Target, a bacterial PadR N-terminal domain-containing transcription regulator: MTYQLGAALTDAIVLAIIAKGDTYGYSISQEMKKVTDLKESTLYPVLRRLQNHGYLGTYDQPFQGRNRKYYYLTPEGKKQYQHFVDEWITYRAGIEEIILGGTKNGQE

Starting design, a 79-residue minibinder: SYLEREIKQMQEDGRDGLMDRYDQKVEKATKAIRAKSSDPGGNKKLIAAAKKPLMVEFERDFASFAKDFRAEVIAAHNQ

Predicted starting complex, target first:
Amino acid sequence: MTYQLGAALTDAIVLAIIAKGDTYGYSISQEMKKVTDLKESTLYPVLRRLQNHGYLGTYDQPFQGRNRKYYYLTPEGKKQYQHFVDEWITYRAGIEEIILGGTKNGQE
Amino acid sequence: SYLEREIKQMQEDGRDGLMDRYDQKVEKATKAIRAKSSDPGGNKKLIAAAKKPLMVEFERDFASFAKDFRAEVIAAHNQ
Repeated sequence: MTYQLGAALTDAIVLAIIAKGDTYGYSISQEMKKVTDLKESTLYPVLRRLQNHGYLGTYDQPFQGRNRKYYYLTPEGKKQYQHFVDEWITYRAGIEEIILGGTKNGQE
Repeated sequence: SYLEREIKQMQEDGRDGLMDRYDQKVEKATKAIRAKSSDPGGNKKLIAAAKKPLMVEFERDFASFAKDFRAEVIAAHNQ
């Protein structure tokens, strides 16, 4: 059984991918597929929403006779990404305590 | 019209992303063909032949994207 991502975690992962460097939609899609089977029909609305919230900016770069749209984190996007990172540490610890607590008793 | 412009922009972005996928597949096929032969004329024909099914795949992928995207937009609007 595969865990599905919620909207907040999807947003966080997309921001994290772009925080590693400006990139374009197909590259983001490939990185997302390492964690979840996210369809392009889902990804591009997420990118547009993050852009409309002011977290992402865009620019075009010529590529092979056409423009390729690149995404970057705005200052607001960088702050939002850092907020997700900070909250993730606490959230992950809580999940791990519940899921793994029965398999890691102090008996050893 | 605001919603229509947003939908159009998202579809154009998705098409560009799928075109990037197509380009990557063509480059992979081109590399494989050139690794087997240094005949430019023969390679040109083989590359053109390899592009045809990849373009068909791209058109199918975009049609599927547009259908799924429309379904998701309708679902989000009805919340």

The target site comprised helical residues Y26, E40, S41, T42, Y44, P45, R48 and N52, strand residues F63, R66, R68, K69 and Y71, and loop residues Y24 and Q64. Binder helix 1 presented acidic side chains to the site's basic residues, while helix 2 lay against the stretch from target K39 to P45. All structures and effects on binding were computed predictions, not measurements.

## Step 1: D20→L

Under D20→L, predicted binding was worse. Binder D20 had rested against target Y24 and Y26 and formed salt bridges with R66 and R68. Leucine cannot pair with arginine, a plausible cause, although the variant could not be placed reliably. The starting design remained the current lead.

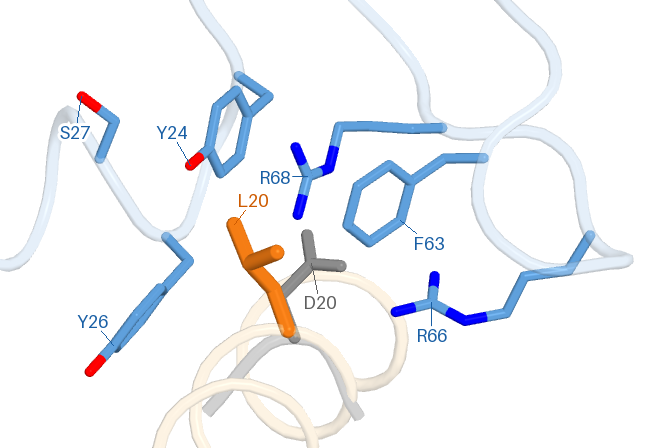
D20→L overlaid on the earlier pose, with the old side chain gray, the new one orange, and target residues including Y26, R66 and R68 blue. In every panel, a dashed line is a polar contact in that particular model; only those that persist from model to model count as bonds in the text.

## Step 2: D23→E

The model estimated that D23→E boosted binding. This helix 1 position kept its salt bridge to target R66, and binder E6 gained close contact with target R48. The longer glutamate may have reached R66 more comfortably, but the contacts did not establish why it helped. The variant became the current lead.

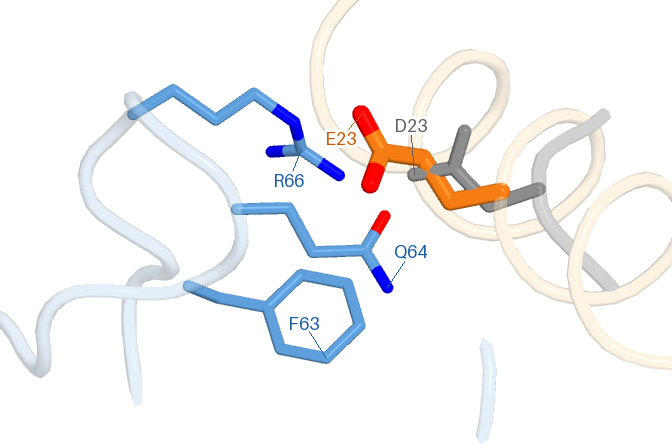
D23→E beside target F63, Q64 and R66.

## Step 3: D20→E

With D20→E, the binder was predicted to bind far less readily. No dependable binding mode emerged, despite the conserved charge. The space among target Y24, Y26, R66 and R68 presumably suited aspartate's shorter reach, and D20 was kept.

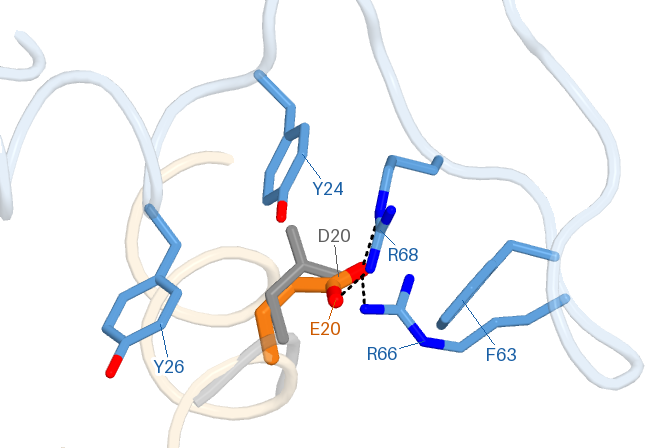
D20→E among target Y24, Y26, R66 and R68.

## Step 4: D13→I

Predicted affinity for the D13→I variant fell sharply. In helix 1, D13 had lain against target Y44 and K69, forming a salt bridge with the lysine. The variant's placement was uncertain, but a branched hydrocarbon would leave that charge without its partner. The mutation was dropped.

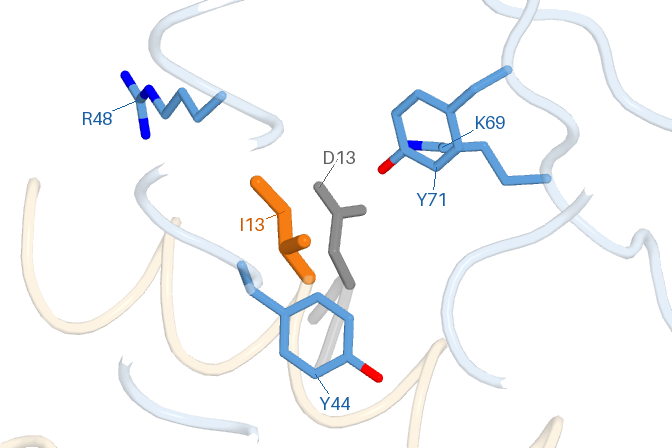
D13→I near target Y44, R48, K69 and Y71.

## Step 5: D13→Y

Under D13→Y, modelled binding was worse, and the current lead stood. Tyrosine could in principle stack with target Y44, but no well-defined complex was obtained. As with isoleucine, the likely cost was removal of the negative charge facing target K69.

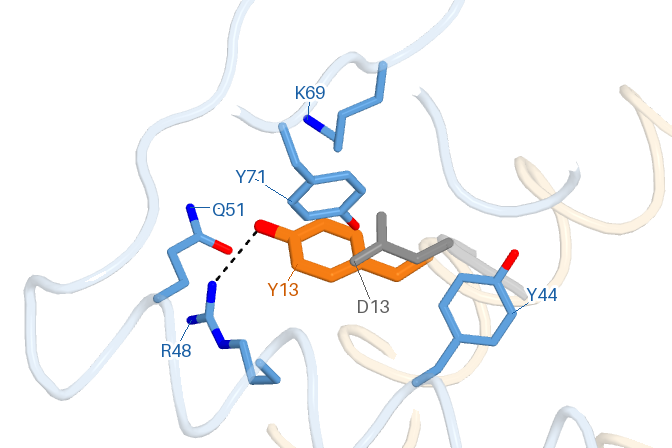
D13→Y near target Y44, Q51, K69 and Y71.

## Step 6: F69→L

The model estimated that F69→L greatly boosted binding. In helix 2, F69 had touched target P45, whereas leucine touched both S41 and P45. Binder F65 gained contact with target Y44, V73 met target P45, and E72 hydrogen-bonded to target S41. Binder R21 also moved clear of the like-charged target K33, although D68 lost its salt bridge to target K39. The smaller side chain probably let helix 2 settle more closely, and it was carried forward.

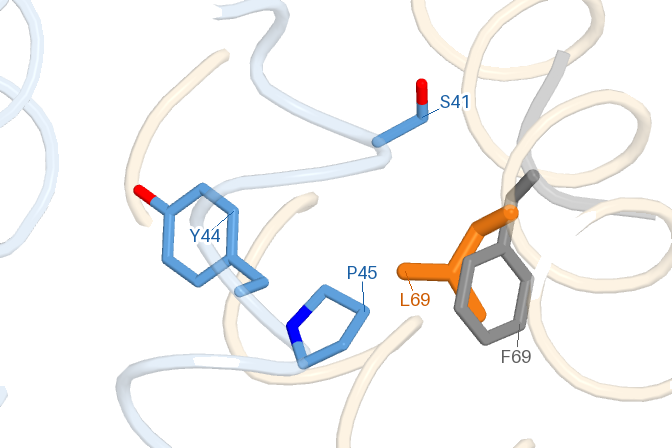
F69→L against target S41, Y44 and P45.

## Step 7: D13→K + R21→M

With D13→K + R21→M, the binder was expected to bind far less readily. Lysine put a positive charge where D13 had paired with target K69, and methionine removed the charge that R21 had offered target E40. Either could have been responsible, and the variant's orientation was unresolved. Neither was kept.

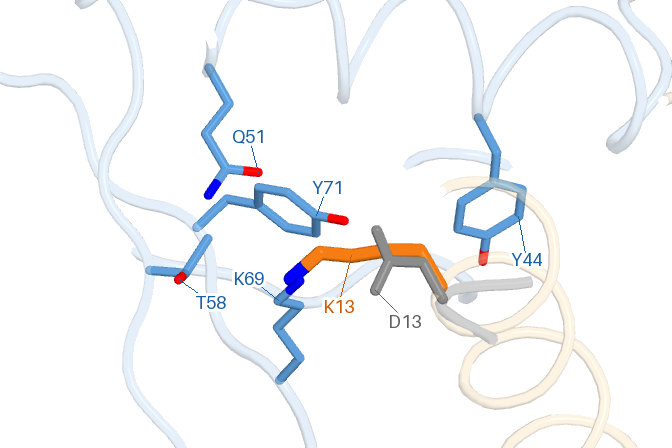
D13→K overlaid on the earlier pose, near target Y44, K69 and Y71.

## Step 8: Q9→K + D20→W

Predicted affinity for Q9→K + D20→W went down. Binder K9 still lay against target R48, now as a like charge. W20 reached target F63 and R68 but gave up aspartate's salt bridges and tyrosine contacts, and binder M19 left target R66. The added bulk apparently did not compensate, though either mutation may have contributed. Both were dropped.

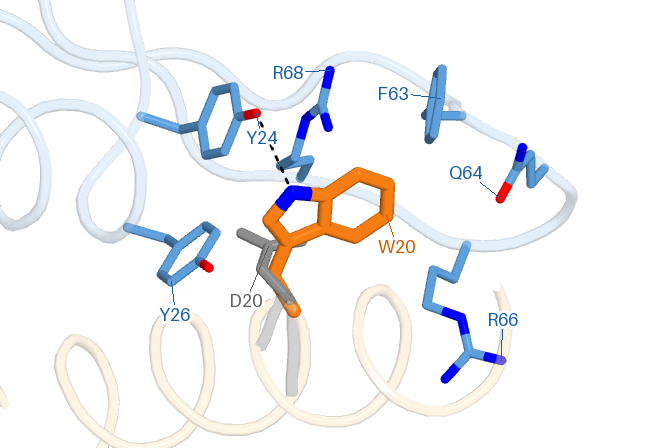
D20→W among target Y26, F63, R66 and R68.

## Step 9: G17→M + Q24→H

Under G17→M + Q24→H, computed binding was much worse. In helix 1, G17 had only grazed target Y26 and Y44, whereas methionine pressed against both, plus G25 and E40. H24 stayed beside target Y26 without glutamine's hydrogen bond. In helix 2, E72 and V73 lost contact with target S41 and P45, respectively, suggesting that the binder had been levered out of position. The pair was discarded.

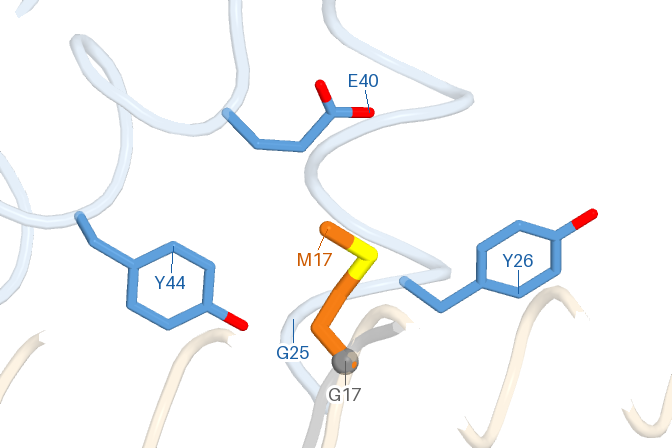
G17→M against target G25, Y26, E40 and Y44.

## Step 10: E59→Q

The model estimated that E59→Q left binding about the same. Neither side chain at this helix 2 position touched the target consistently, which probably explained why the charge mattered little. The current lead retained E59.

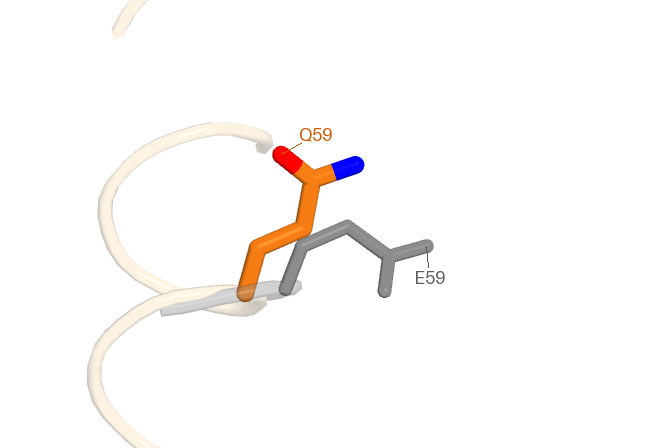
E59→Q, with no target residue close enough to be drawn.

## Step 11: L18→Y + M55→E

With L18→Y + M55→E, the binder was predicted to bind more readily. L18 in helix 1 had made no lasting target contact, but tyrosine lay against target E40 and hydrogen-bonded to it. Position 55 in helix 2 stayed outside the interface. Binder D16 gained a salt bridge to target R68, while D20 lost its links to target Y24 and R66, and Q24 its hydrogen bond to target Y26. Y18 was the more obvious contributor, but its effect was not isolated. Both mutations entered the current lead.

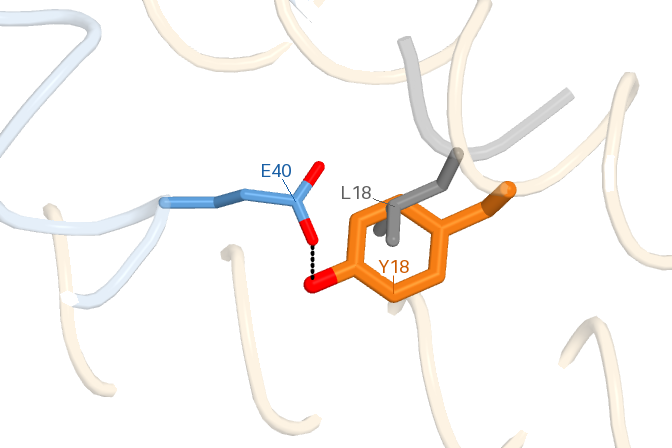
L18→Y beside target E40.

## Step 12: M19→F + R21→K

Predicted affinity for M19→F + R21→K declined. Binder F19 touched target R66 as methionine had, and K21 stayed against target Y26 but lacked arginine's salt bridge to E40. Binder Y18 lost its hydrogen bond to E40, and D16 parted from target R68. These losses apparently outweighed the restored bonds from binder D20 and Q24 to target R66 and Y26. Neither mutation was retained.

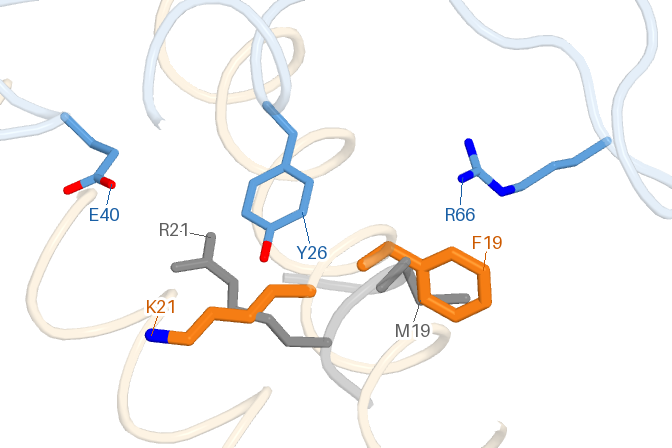
M19→F + R21→K with target Y26, E40 and R66.

## Step 13: R21→N

Under R21→N, predicted binding was worse. Asparagine only brushed target Y26, the salt bridge to target E40 disappeared, and binder Y18 also disengaged from E40. A short, neutral side chain seemed unable to serve both the ring and the carboxylate, and R21 stayed.

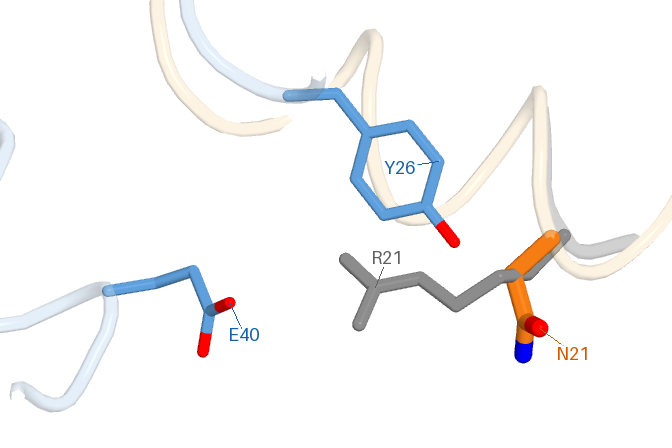
R21→N near target Y26 and E40.

## Step 14: G14→Y + E72→I

The model estimated that G14→Y + E72→I greatly diminished binding. Binder G14 had scarcely reached target Y44, whereas tyrosine met G25 and Y26. I72 contacted target S41, T42 and P45 but lacked glutamate's hydrogen bonds to the hydroxyls. Binder E6, Q9 and M10 lost contacts with target N52, R48 and P45, respectively. Crowding under helix 1, lost hydrogen bonds on helix 2, or both could explain the result. The pair was dropped.

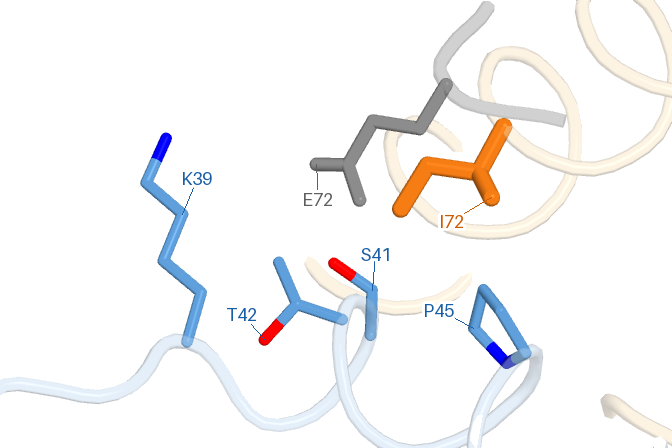
E72→I beside target K39, S41, T42 and P45.

## Step 15: D20→S + R21→K

With D20→S + R21→K, the binder was expected to bind about as before. Binder S20 remained against target Y26 and hydrogen-bonded to R66 and R68, suggesting that a short polar group could substitute for the charge. Unlike in step 12, K21 kept the salt bridge to target E40. Binder Y18 left E40, while Q24 regained its hydrogen bond to target Y26. The current lead was unchanged.

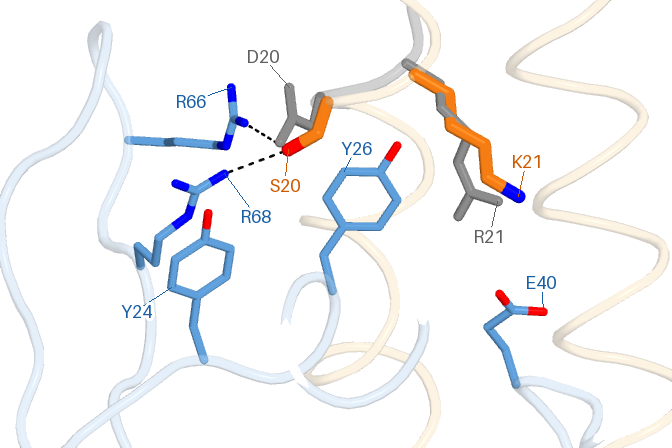
D20→S + R21→K with target Y26, E40, R66 and R68.

## Step 16: G17→W

Predicted affinity for the G17→W variant dropped steeply. Where glycine had just skimmed target Y26, tryptophan contacted G25, E40, L43, Y44 and L47. Binder M10 and D20 also gained contacts, but E6, Q9 and D13 lost contacts with target N52, R48 and K69, respectively. As suspected in step 9, bulk here appeared to displace other parts of the interface. G17 was kept.

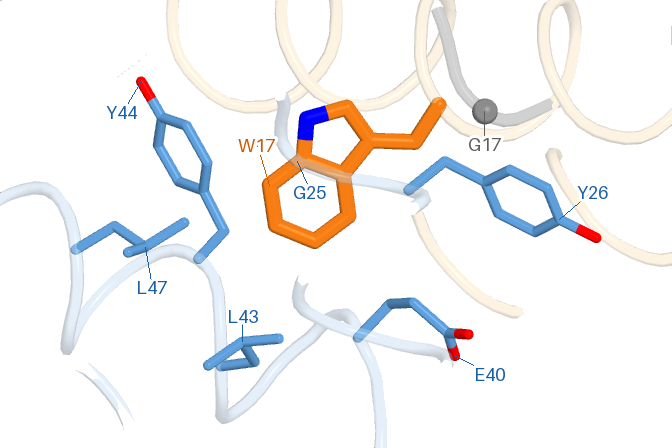
G17→W among target G25, E40, L43, Y44 and L47.

## Step 17: E6→R + D13→S

Under E6→R + D13→S, modelled binding was far worse. Binder E6 had paired with target R48 and hydrogen-bonded to N52. Arginine there would face a like charge, and S13 could not replace the salt bridge to target K69. No trustworthy arrangement was found, the effects could not be separated, and both mutations were discarded.

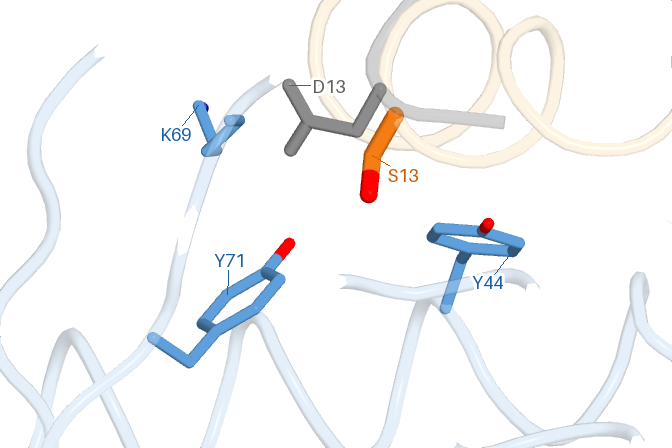
D13→S overlaid on the earlier pose, near target Y44, K69 and Y71.

## Step 18: Y18→F + E23→I

The model estimated that Y18→F + E23→I did not appreciably change binding. Binder F18 still touched target E40 without a hydrogen bond, I23 exchanged the salt bridge to target R66 for contact with Q64, and D20 left target Y26. Neither lost polar bond therefore seemed essential in this combination. The current lead kept Y18 and E23.

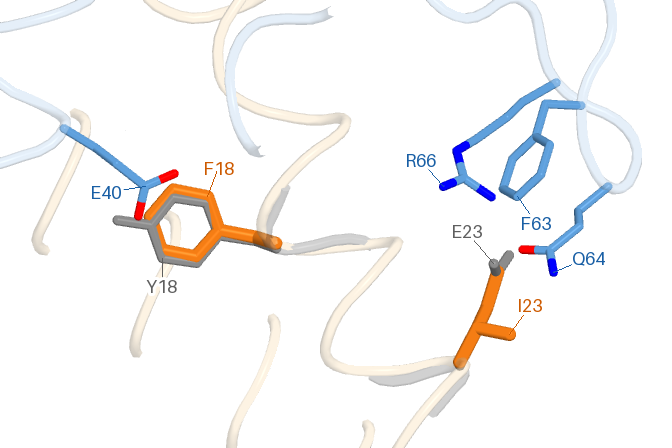
Y18→F + E23→I with target E40, F63, Q64 and R66.

## Step 19: L69→H

With L69→H, the binder was predicted to bind much less readily. Histidine touched target S41 and P45 as leucine had. Binder E6 lost its hydrogen bond to target N52 and D16 left target R68, although binder D20 and Q24 gained contacts. The local contacts did not explain the loss, but the comparison with phenylalanine suggested that a flat ring fitted here less well than an aliphatic chain. L69 was retained.

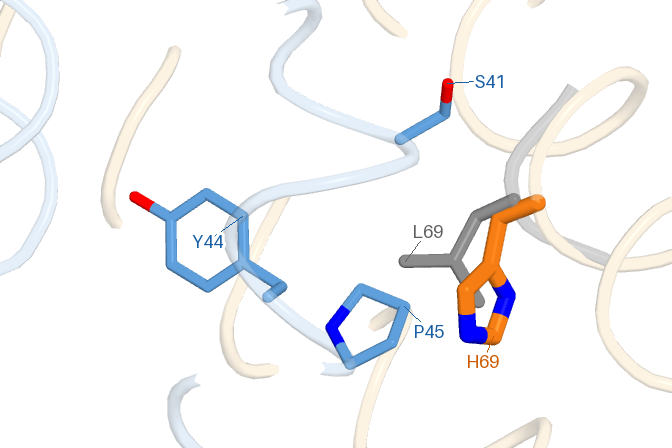
L69→H against target S41, Y44 and P45.

## Final design and site preferences

The best design overall: SYLEREIKQMQEDGRDGYMDRYEQKVEKATKAIRAKSSDPGGNKKLIAAAKKPLEVEFERDFASFAKDLRAEVIAAHNQ

It carried D23→E + F69→L + L18→Y + M55→E, had a confidently modelled interface, and was predicted to bind far better than the starting design.

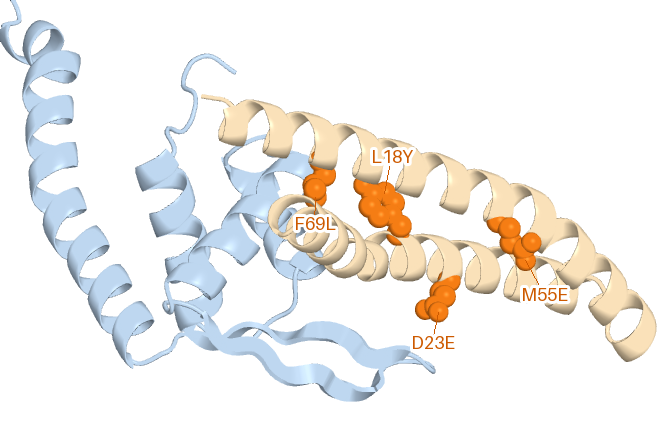
The final complex, with the target pale blue, the binder pale orange, and side chains that differ from the start as orange spheres.

On binder helix 1, the predictions favored acidic residues along the target's basic surface: E6 at R48, D13 at K69, and D16, D20 and E23 around R66 and R68. Every variant that replaced D13 fared worse. Position 20 suited a short polar side chain, either aspartate or, alongside K21, serine. Position 21 suited a long, positive one spanning target Y26 and E40. An aromatic residue at 18 accompanied a gain, although its hydroxyl and the charge at 23 appeared jointly dispensable.

On helix 2, the predictions favored leucine at 69 against target S41 and P45, flanked by the nonpolar binder residues F65 and V73, with E72 hydrogen-bonding to target S41 and T42. They disfavored phenylalanine or histidine at 69, longer or hydrophobic residues at 20, and bulk in place of G17 and possibly G14, where new local contacts came with losses elsewhere in the interface.